# Editing a minibinder against a DUF883 protein

The target was a DUF883 domain-containing protein from Oxalobacteraceae.

Target sequence: MLQSSEIERRFSSIQQAIGQASQTLQADSAPSQLKDCIQKLDRESSKAQQVIQSHDENRIRQCVDELESMGDEAKRVCRSQAAVTPRVTEAIMKVHDELSDLKHQLH

Starting binder sequence: SPMTEREQEKAADYLEQLDAFRNALQNEDLSPAQMIAGLENGIFLAREAAKSPRFRRRMRRQIRVLRRLLAILKRAPRLARRVKRMFRRAFPS

The predicted pose of the binder on its target:
């Protein structure tokens, strides 16, 4: 469905979005539960870099599914908070949306 | 359709945030700053949902109400209880 170079490009964009979300959460003193979600995504996306570069379609799909699940969890945690800022919400939704888009393109 | 699903997702995101905020107003002692953040986040999500023609009119009405509450609270944080009551009347469970 997608070529390897496009998968790598989209993954790089996702990693940039995670980094931006981490910075936003820290700057706005976001709830620790949400920071934990993004820290997990940051760690797991760093590990996933080697899988993405392997060009193993099955491993890549599984890896993206796991990351998308973490992004979906971050979105749920964000929506459960009474008082997060719009900047935080926007950053989390961008991470979720990019992961969800990549997941759907791989299936 | 993927476009219809995404439109429904944006509307659902707004409604879930609104519900979480409503519950927090009833069950927690939110500071004026927390109330401001929740109202601003609600306005943001309503704007995202309003990009869909399907939800635009309804969201614009709700944004006007949320903006009025936000303006009162920013001008007079001591009126937080009044804003809480106004919110509950405008957005009943």
């Amino acid at each position: 469905m997608l070529q390897s170079s496009e998968i790598e490009r989209r993954f790089s964009s996702i990693q940039q979005a995670i980094g931006q979300a981490s910075q936003t959460l820290q700057a706005d003193s976001a709830p620790s539960q949400l920071k934990d979600c993004i820290q997990k995504l940051d760690r797991e996306s760093s590990k996933a870099q080697q899988v993405i570069q392997s060009h193993d379609e099955n491993r890549i799909r599984q890896c993206v599914d796991e990351l998308e699940s973490m992004g979906d969890e971050a979105k749920r945690v964000c929506r459960s908070q009474a008082a997060v800022t719009p900047r935080v919400t926007e950053a989390i939704m961008k991470v979720h949306d990019e992961l969800s888009d990549l997941k759907h393109q791989l299936h | 359709s993927p476009m219809t699903e995404r439109e429904q997702e944006k509307a659902a995101d707004y409604l879930e945030q609104l519900d979480a905020f409503r519950n927090a107003l009833q069950n927690e002692d939110l500071s004026p700053a927390q109330m401001i953040a929740g109202l601003e986040n609600g306005i943001f999500l309503a704007r995202e949902a309003a990009k869909s023609p399907r939800f635009r009119r309804r969201m614009r009405r709700q944004i006007r109400v949320l903006r009025r509450l936000l303006a009162i609270l920013k001008r007079a944080p001591r009126l937080a209880r009044r804003v809480k009551r106004m919110f509950r009347r405008a957005f009943p469970s």

All the structures and binding outcomes that follow were computed by a model, and none was measured.

## Along the binder's first and second helices

We began with two edits in the binder's first helix, glutamine 17 to arginine and phenylalanine 21 to valine. Gln17 had grazed the target's Cys78, Arg79, Gln81 and Ala82, and Phe21 only Ala82. The design came out far behind in the prediction. It had no reliable bound position, and neither edit could be blamed alone.

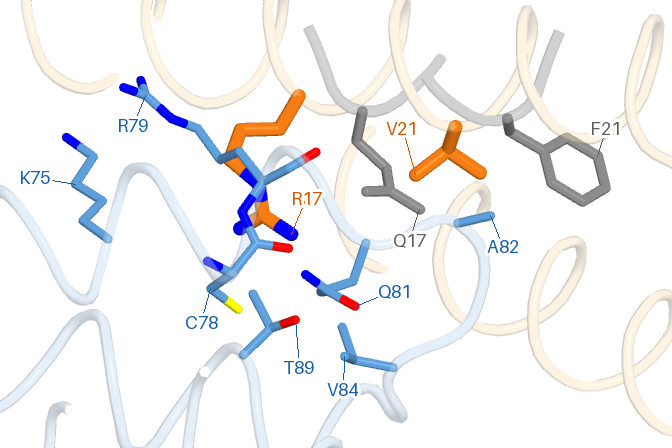
Glutamine 17 to arginine and phenylalanine 21 to valine, overlaid on the earlier pose near target Arg79 and Ala82, with old side chains gray, new ones orange and target residues blue. Here and below, any dashes link polar atoms that lie close in one sampled model; the discussion ignores those that don't recur across predictions.

Next came arginine 6 to glutamate, at a residue that had formed a salt bridge with the target's Asp101. Predicted affinity was about the same. Glu6 made no lasting contact, and binder Lys10 lost its contacts too, suggesting that this end of the interface had some slack.

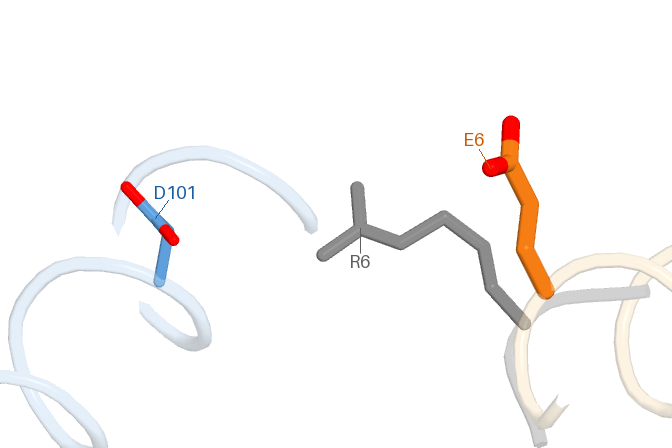
Arginine 6 to glutamate, beside target Asp101.

In the second helix, phenylalanine 44 to alanine removed a ring that had rested against the target's Pro86, Thr89 and Glu90. This was computed to be strongly unfavorable. The model could not place the binder with confidence, probably because a methyl group covered too little of that patch.

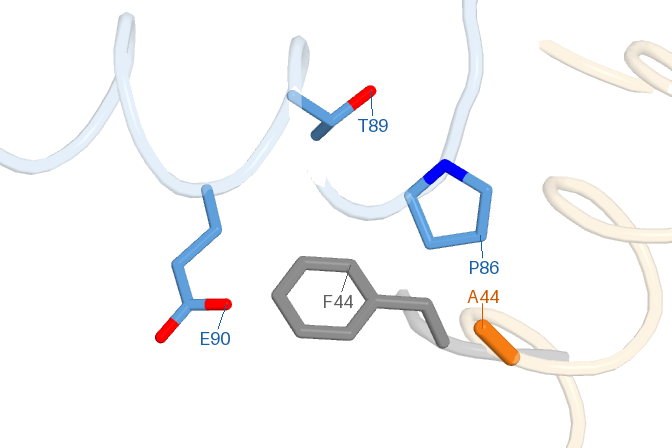
Phenylalanine 44 to alanine, with target Pro86, Thr89 and Glu90.

The same helix then took alanine 37 to tryptophan and glycine 38 to tryptophan. Both small residues had skimmed a target loop, the first at Ala83 and Val84, the second at Ala82 and Ala83. Predicted affinity was much lower. No convincing complex emerged, perhaps because there was no room for one or both rings.

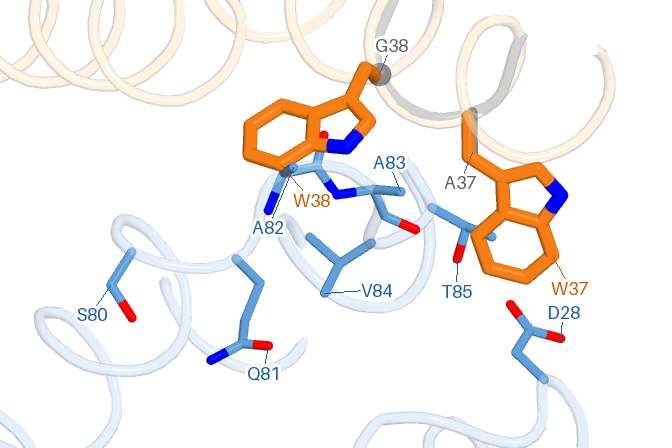
Alanine 37 and glycine 38 to tryptophan, overlaid on the earlier pose near target Ala82, Ala83 and Val84.

With phenylalanine 44 to lysine, we returned to the ring over the target's Pro86, Thr89 and Glu90. The edit was predicted to be very damaging. Again the binding position was uncertain. A flexible, charged chain was presumably a poor substitute for a broad nonpolar surface, even with a target glutamate nearby.

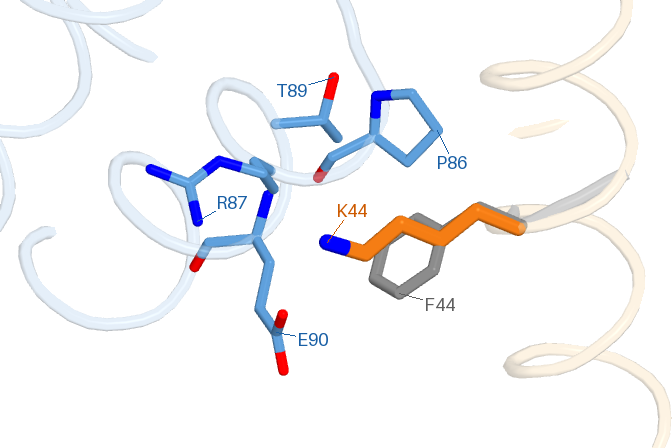
Phenylalanine 44 to lysine, overlaid on the earlier pose near target Pro86, Thr89 and Glu90.

Back in the first helix, lysine 10 to tyrosine replaced a residue that had lain against target Met93 and paired with Asp97. The prediction was essentially unchanged. Tyr10 kept the packing and hydrogen-bonded to Asp97, plausibly standing in for the salt bridge. The starting binder remained the parent sequence.

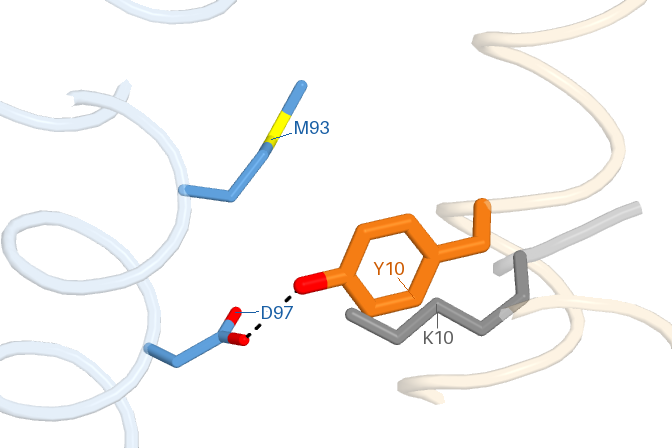
Lysine 10 to tyrosine, with target Met93 and Asp97.

## Around the target's Arg79 and Pro86

Farther along that helix came alanine 20 to threonine. The alanine had only brushed the target's Arg79, Ser80 and Ala82, where a helix ran into a loop. This design came out far ahead in the prediction and became the parent sequence. Thr20 hydrogen-bonded to the backbone of Arg79 and nestled against Ser80, Gln81 and Ala82. Helix ends often leave backbone carbonyls exposed, so a hydroxyl on a short side chain probably suited this spot.

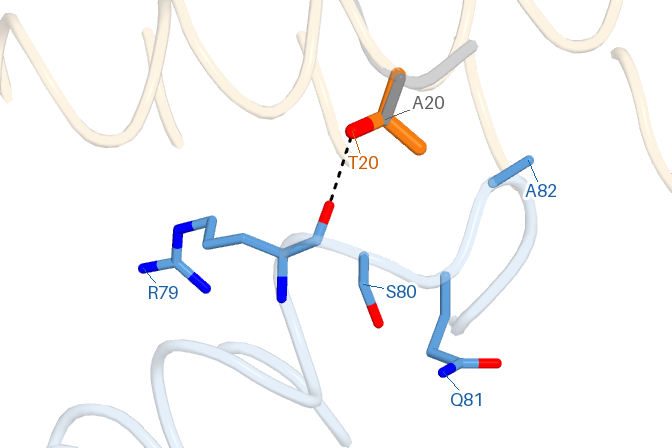
Alanine 20 to threonine, with target Arg79, Ser80, Gln81 and Ala82.

Glycine 42 to leucine changed a second-helix residue with no consistent target contact. The edit was computed to be favorable and joined the parent sequence. Leu42 stayed off the target too, but binder Gln17 gained hydrogen bonds to target Arg79 and the Gln81 backbone, while binder Asp13 let go of Arg79. The effect may have been indirect, with leucine steadying a helix that glycine had left flexible.

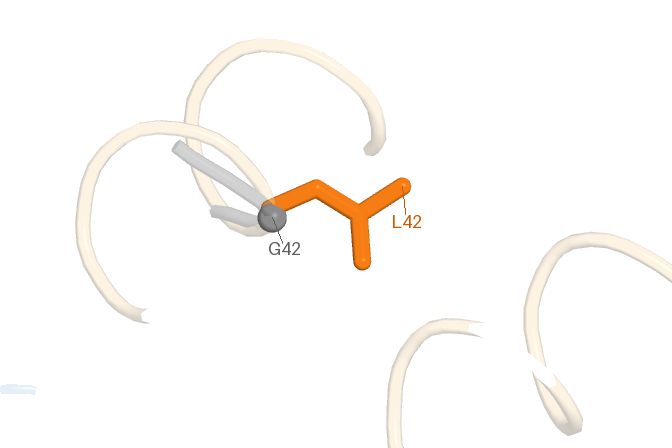
Glycine 42 to leucine, with no target residue near enough to draw.

Then came threonine 20 to arginine, at the residue that had bonded to the target's Arg79 backbone and touched Ser80 through Ala82. Predicted affinity was far lower. Arg20 kept only Ser80, and binder Gln17, Phe44 and Leu45 each lost contact elsewhere, despite new salt bridges from binder Arg6 and Asp13. The long side chain apparently could not reproduce threonine's close fit.

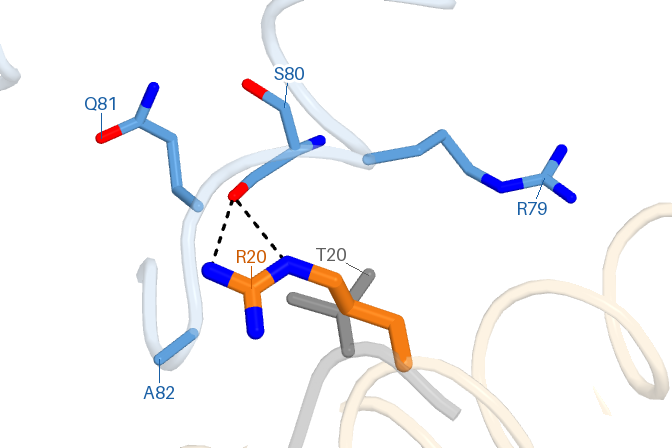
Threonine 20 to arginine, beside target Arg79 through Ala82.

Glutamate 40 to glutamine removed a charge from a second-helix residue leaning on the target's Pro86. It was predicted to be tolerated, with no real gain, and was not kept. Gln40 made the same contact, so the charge seemed dispensable.

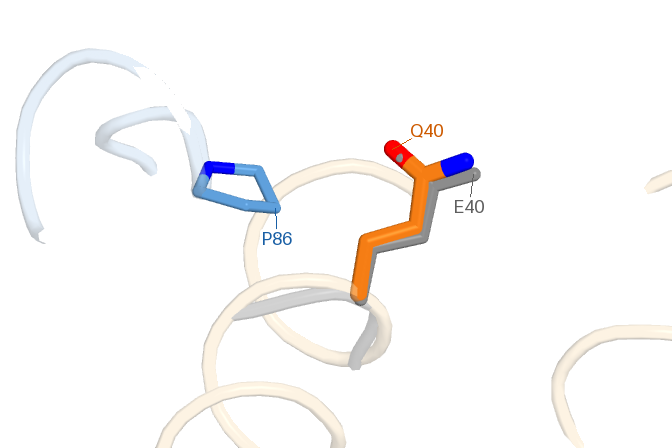
Glutamate 40 to glutamine, with target Pro86.

What about phenylalanine 44 to leucine? By now the ring covered the target's Met93 as well as Pro86, Thr89 and Glu90. The design came out about level in the prediction, and the parent sequence kept phenylalanine. Leu44 held all those partners except Met93. Although alanine and lysine had been tried in an earlier parent sequence, the contrast suggested that nonpolar bulk mattered more than aromaticity.

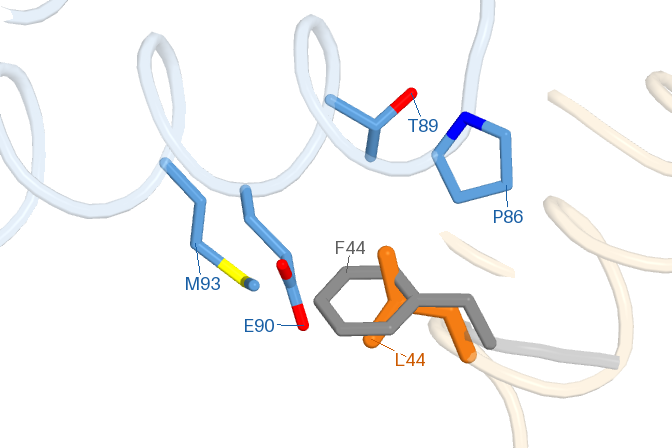
Phenylalanine 44 to leucine, with target Pro86, Thr89, Glu90 and Met93.

Threonine 20 to valine put a methyl in place of the hydroxyl on the residue bonded to the target's Arg79 backbone. This was computed to be unfavorable. Val20 still touched Ser80 and Ala82, but the backbone bond and the Gln81 contact disappeared, as did binder Gln17's bond to Arg79. Since the two side chains had nearly the same shape, the hydroxyl was the likely difference.

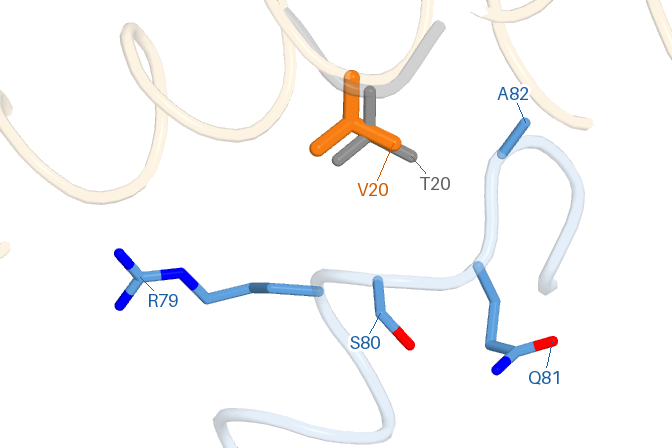
Threonine 20 to valine, beside target Arg79 through Ala82.

Early in the second helix, glutamine 34 to arginine altered a residue resting on the target's Ala83. Predicted affinity hardly moved, and the edit was left behind. Arg34 also rested on Ala83, which presumably had nothing to offer the added charge.

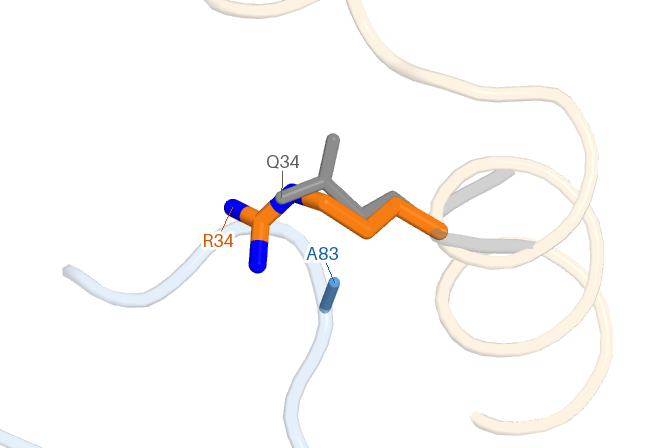
Glutamine 34 to arginine, with target Ala83.

The next design combined glutamate 9 to tryptophan with threonine 20 to tyrosine. In the first helix, Glu9 had paired with target Lys75 while sitting near the like-charged Asp97, and Thr20 had held the target's Arg79 through Ala82. Together the edits were predicted to be severely damaging. No dependable bound arrangement was found. The lost salt bridge, the lost threonine bond or the added bulk could each have contributed.

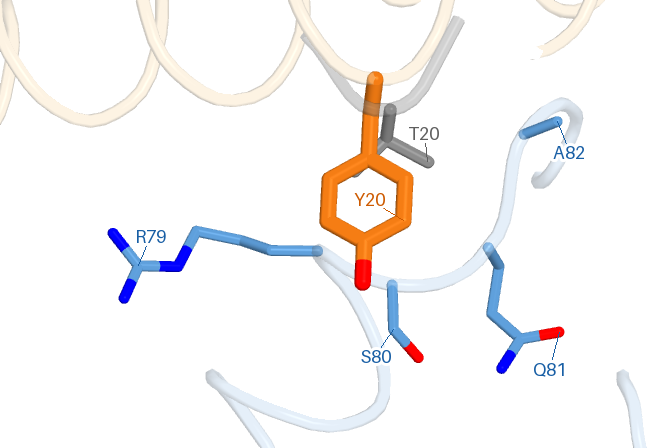
Threonine 20 to tyrosine, beside target Arg79 through Ala82.

Glutamate 40 to valine revisited the side chain lying against the target's Pro86. This design finished far behind the parent sequence in the prediction. Val40 still touched Pro86, so the contacts did not explain the result. Possibly valine, which branches close to the backbone, suited the helix less well than glutamate or glutamine.

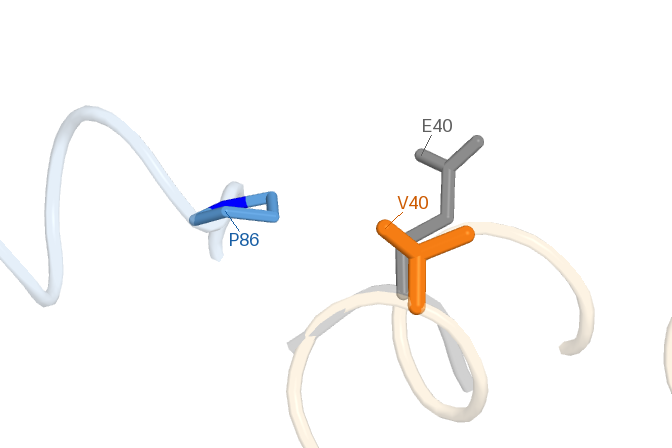
Glutamate 40 to valine, with target Pro86.

## Across the target's Lys75, Met93 and Asp97

Two first-helix edits followed, lysine 10 to arginine and leucine 15 to glutamate. Lys10 had touched target Met93 and formed a salt bridge with Asp97, whereas Leu15 had no regular target partner. The pair was predicted to be advantageous, and both entered the parent sequence. Arg10 kept lysine's contacts, Glu15 stayed clear of the target, and binder Arg6 gained packing and a salt bridge with Asp97, though binder Leu45 lost Met93. Better charge pairing around Asp97 was a plausible reason, but neither edit was tried alone.

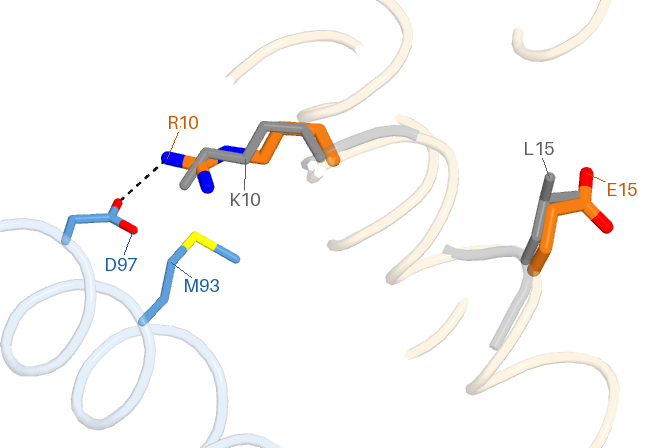
Lysine 10 to arginine and leucine 15 to glutamate, with target Met93 and Asp97.

Glutamine 17 to tryptophan then arrived with phenylalanine 44 to histidine. Gln17 had hydrogen-bonded to target Arg79 and the Gln81 backbone, and Phe44 had covered target Pro86, Thr89, Glu90 and Met93. Predicted affinity was sharply lower. Trp17 spread over the target's Lys75, Cys78, Arg79, Thr89 and Met93, but His44 reached only Pro86, and binder Thr20 lost its backbone bond. The new packing apparently could not repay those losses, though the two edits' shares were unknown.

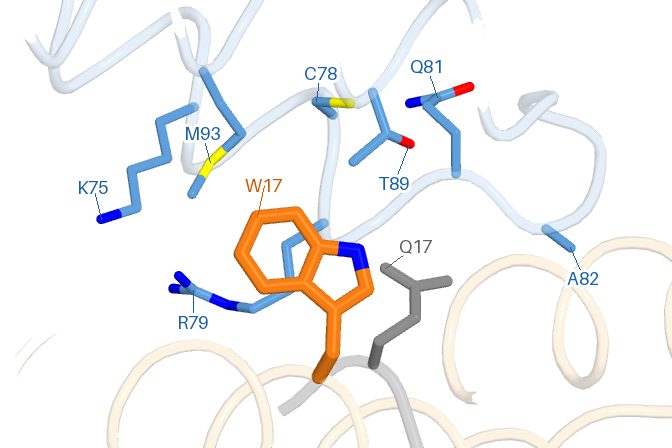
Glutamine 17 to tryptophan, among target Lys75, Cys78, Arg79, Thr89 and Met93.

Aspartate 13 to histidine changed a first-helix residue that had formed a salt bridge with the target's Lys75. The design came out behind in the prediction. His13 lay against target Arg79 and Met93 instead, while binder Gln17 lost its hydrogen bond to Arg79. Those polar contacts were probably worth more than the new packing, even with binder Glu16 now paired with Arg79.

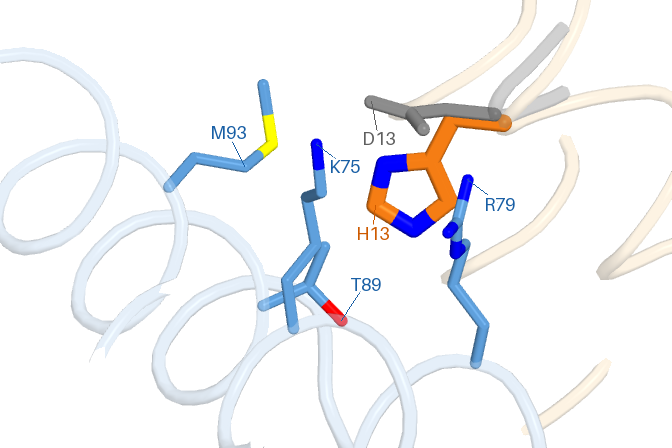
Aspartate 13 to histidine, with target Lys75, Arg79 and Met93.

## The interface as a whole

The best design overall carried alanine 20 to threonine, glycine 42 to leucine, lysine 10 to arginine and leucine 15 to glutamate. It came out far ahead of the starting binder in the prediction, with a confidently modelled interface.

Final binder sequence: SPMTEREQERAADYEEQLDTFRNALQNEDLSPAQMIAGLENLIFLAREAAKSPRFRRRMRRQIRVLRRLLAILKRAPRLARRVKRMFRRAFPS

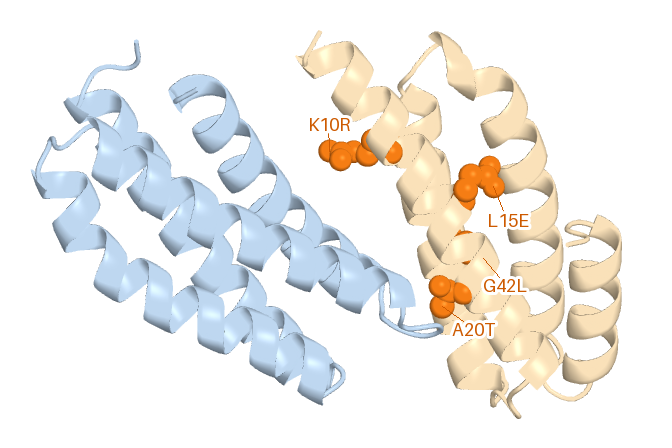
The whole final complex, with the target pale blue, the binder pale orange and side chains that differ from the start as orange spheres.

So what did this target want? The predictions favored a small hydrogen-bonding side chain, threonine, at binder position 20, against the target's Arg79 backbone and the adjoining loop. They also favored a large nonpolar residue, phenylalanine or leucine, at binder position 44, over target Pro86, Thr89 and Glu90.

Around those anchors, the favored binder had Gln17 hydrogen-bonding to target Arg79 and Gln81, acids at 9 and 13 facing target Lys75, and arginines at 6 and 10 facing target Asp97, although those last two positions had tolerated other residues. In the second helix, the predictions preferred glutamate or glutamine at 40, and leucine over glycine at 42, even without a target contact there.

They argued against valine or arginine at binder position 20, alanine or lysine at 44, valine at 40 and histidine at 13. Designs with added bulk at 9, 17, 37 or 38 were also computed to be unfavorable, but that warning rested on paired edits alone.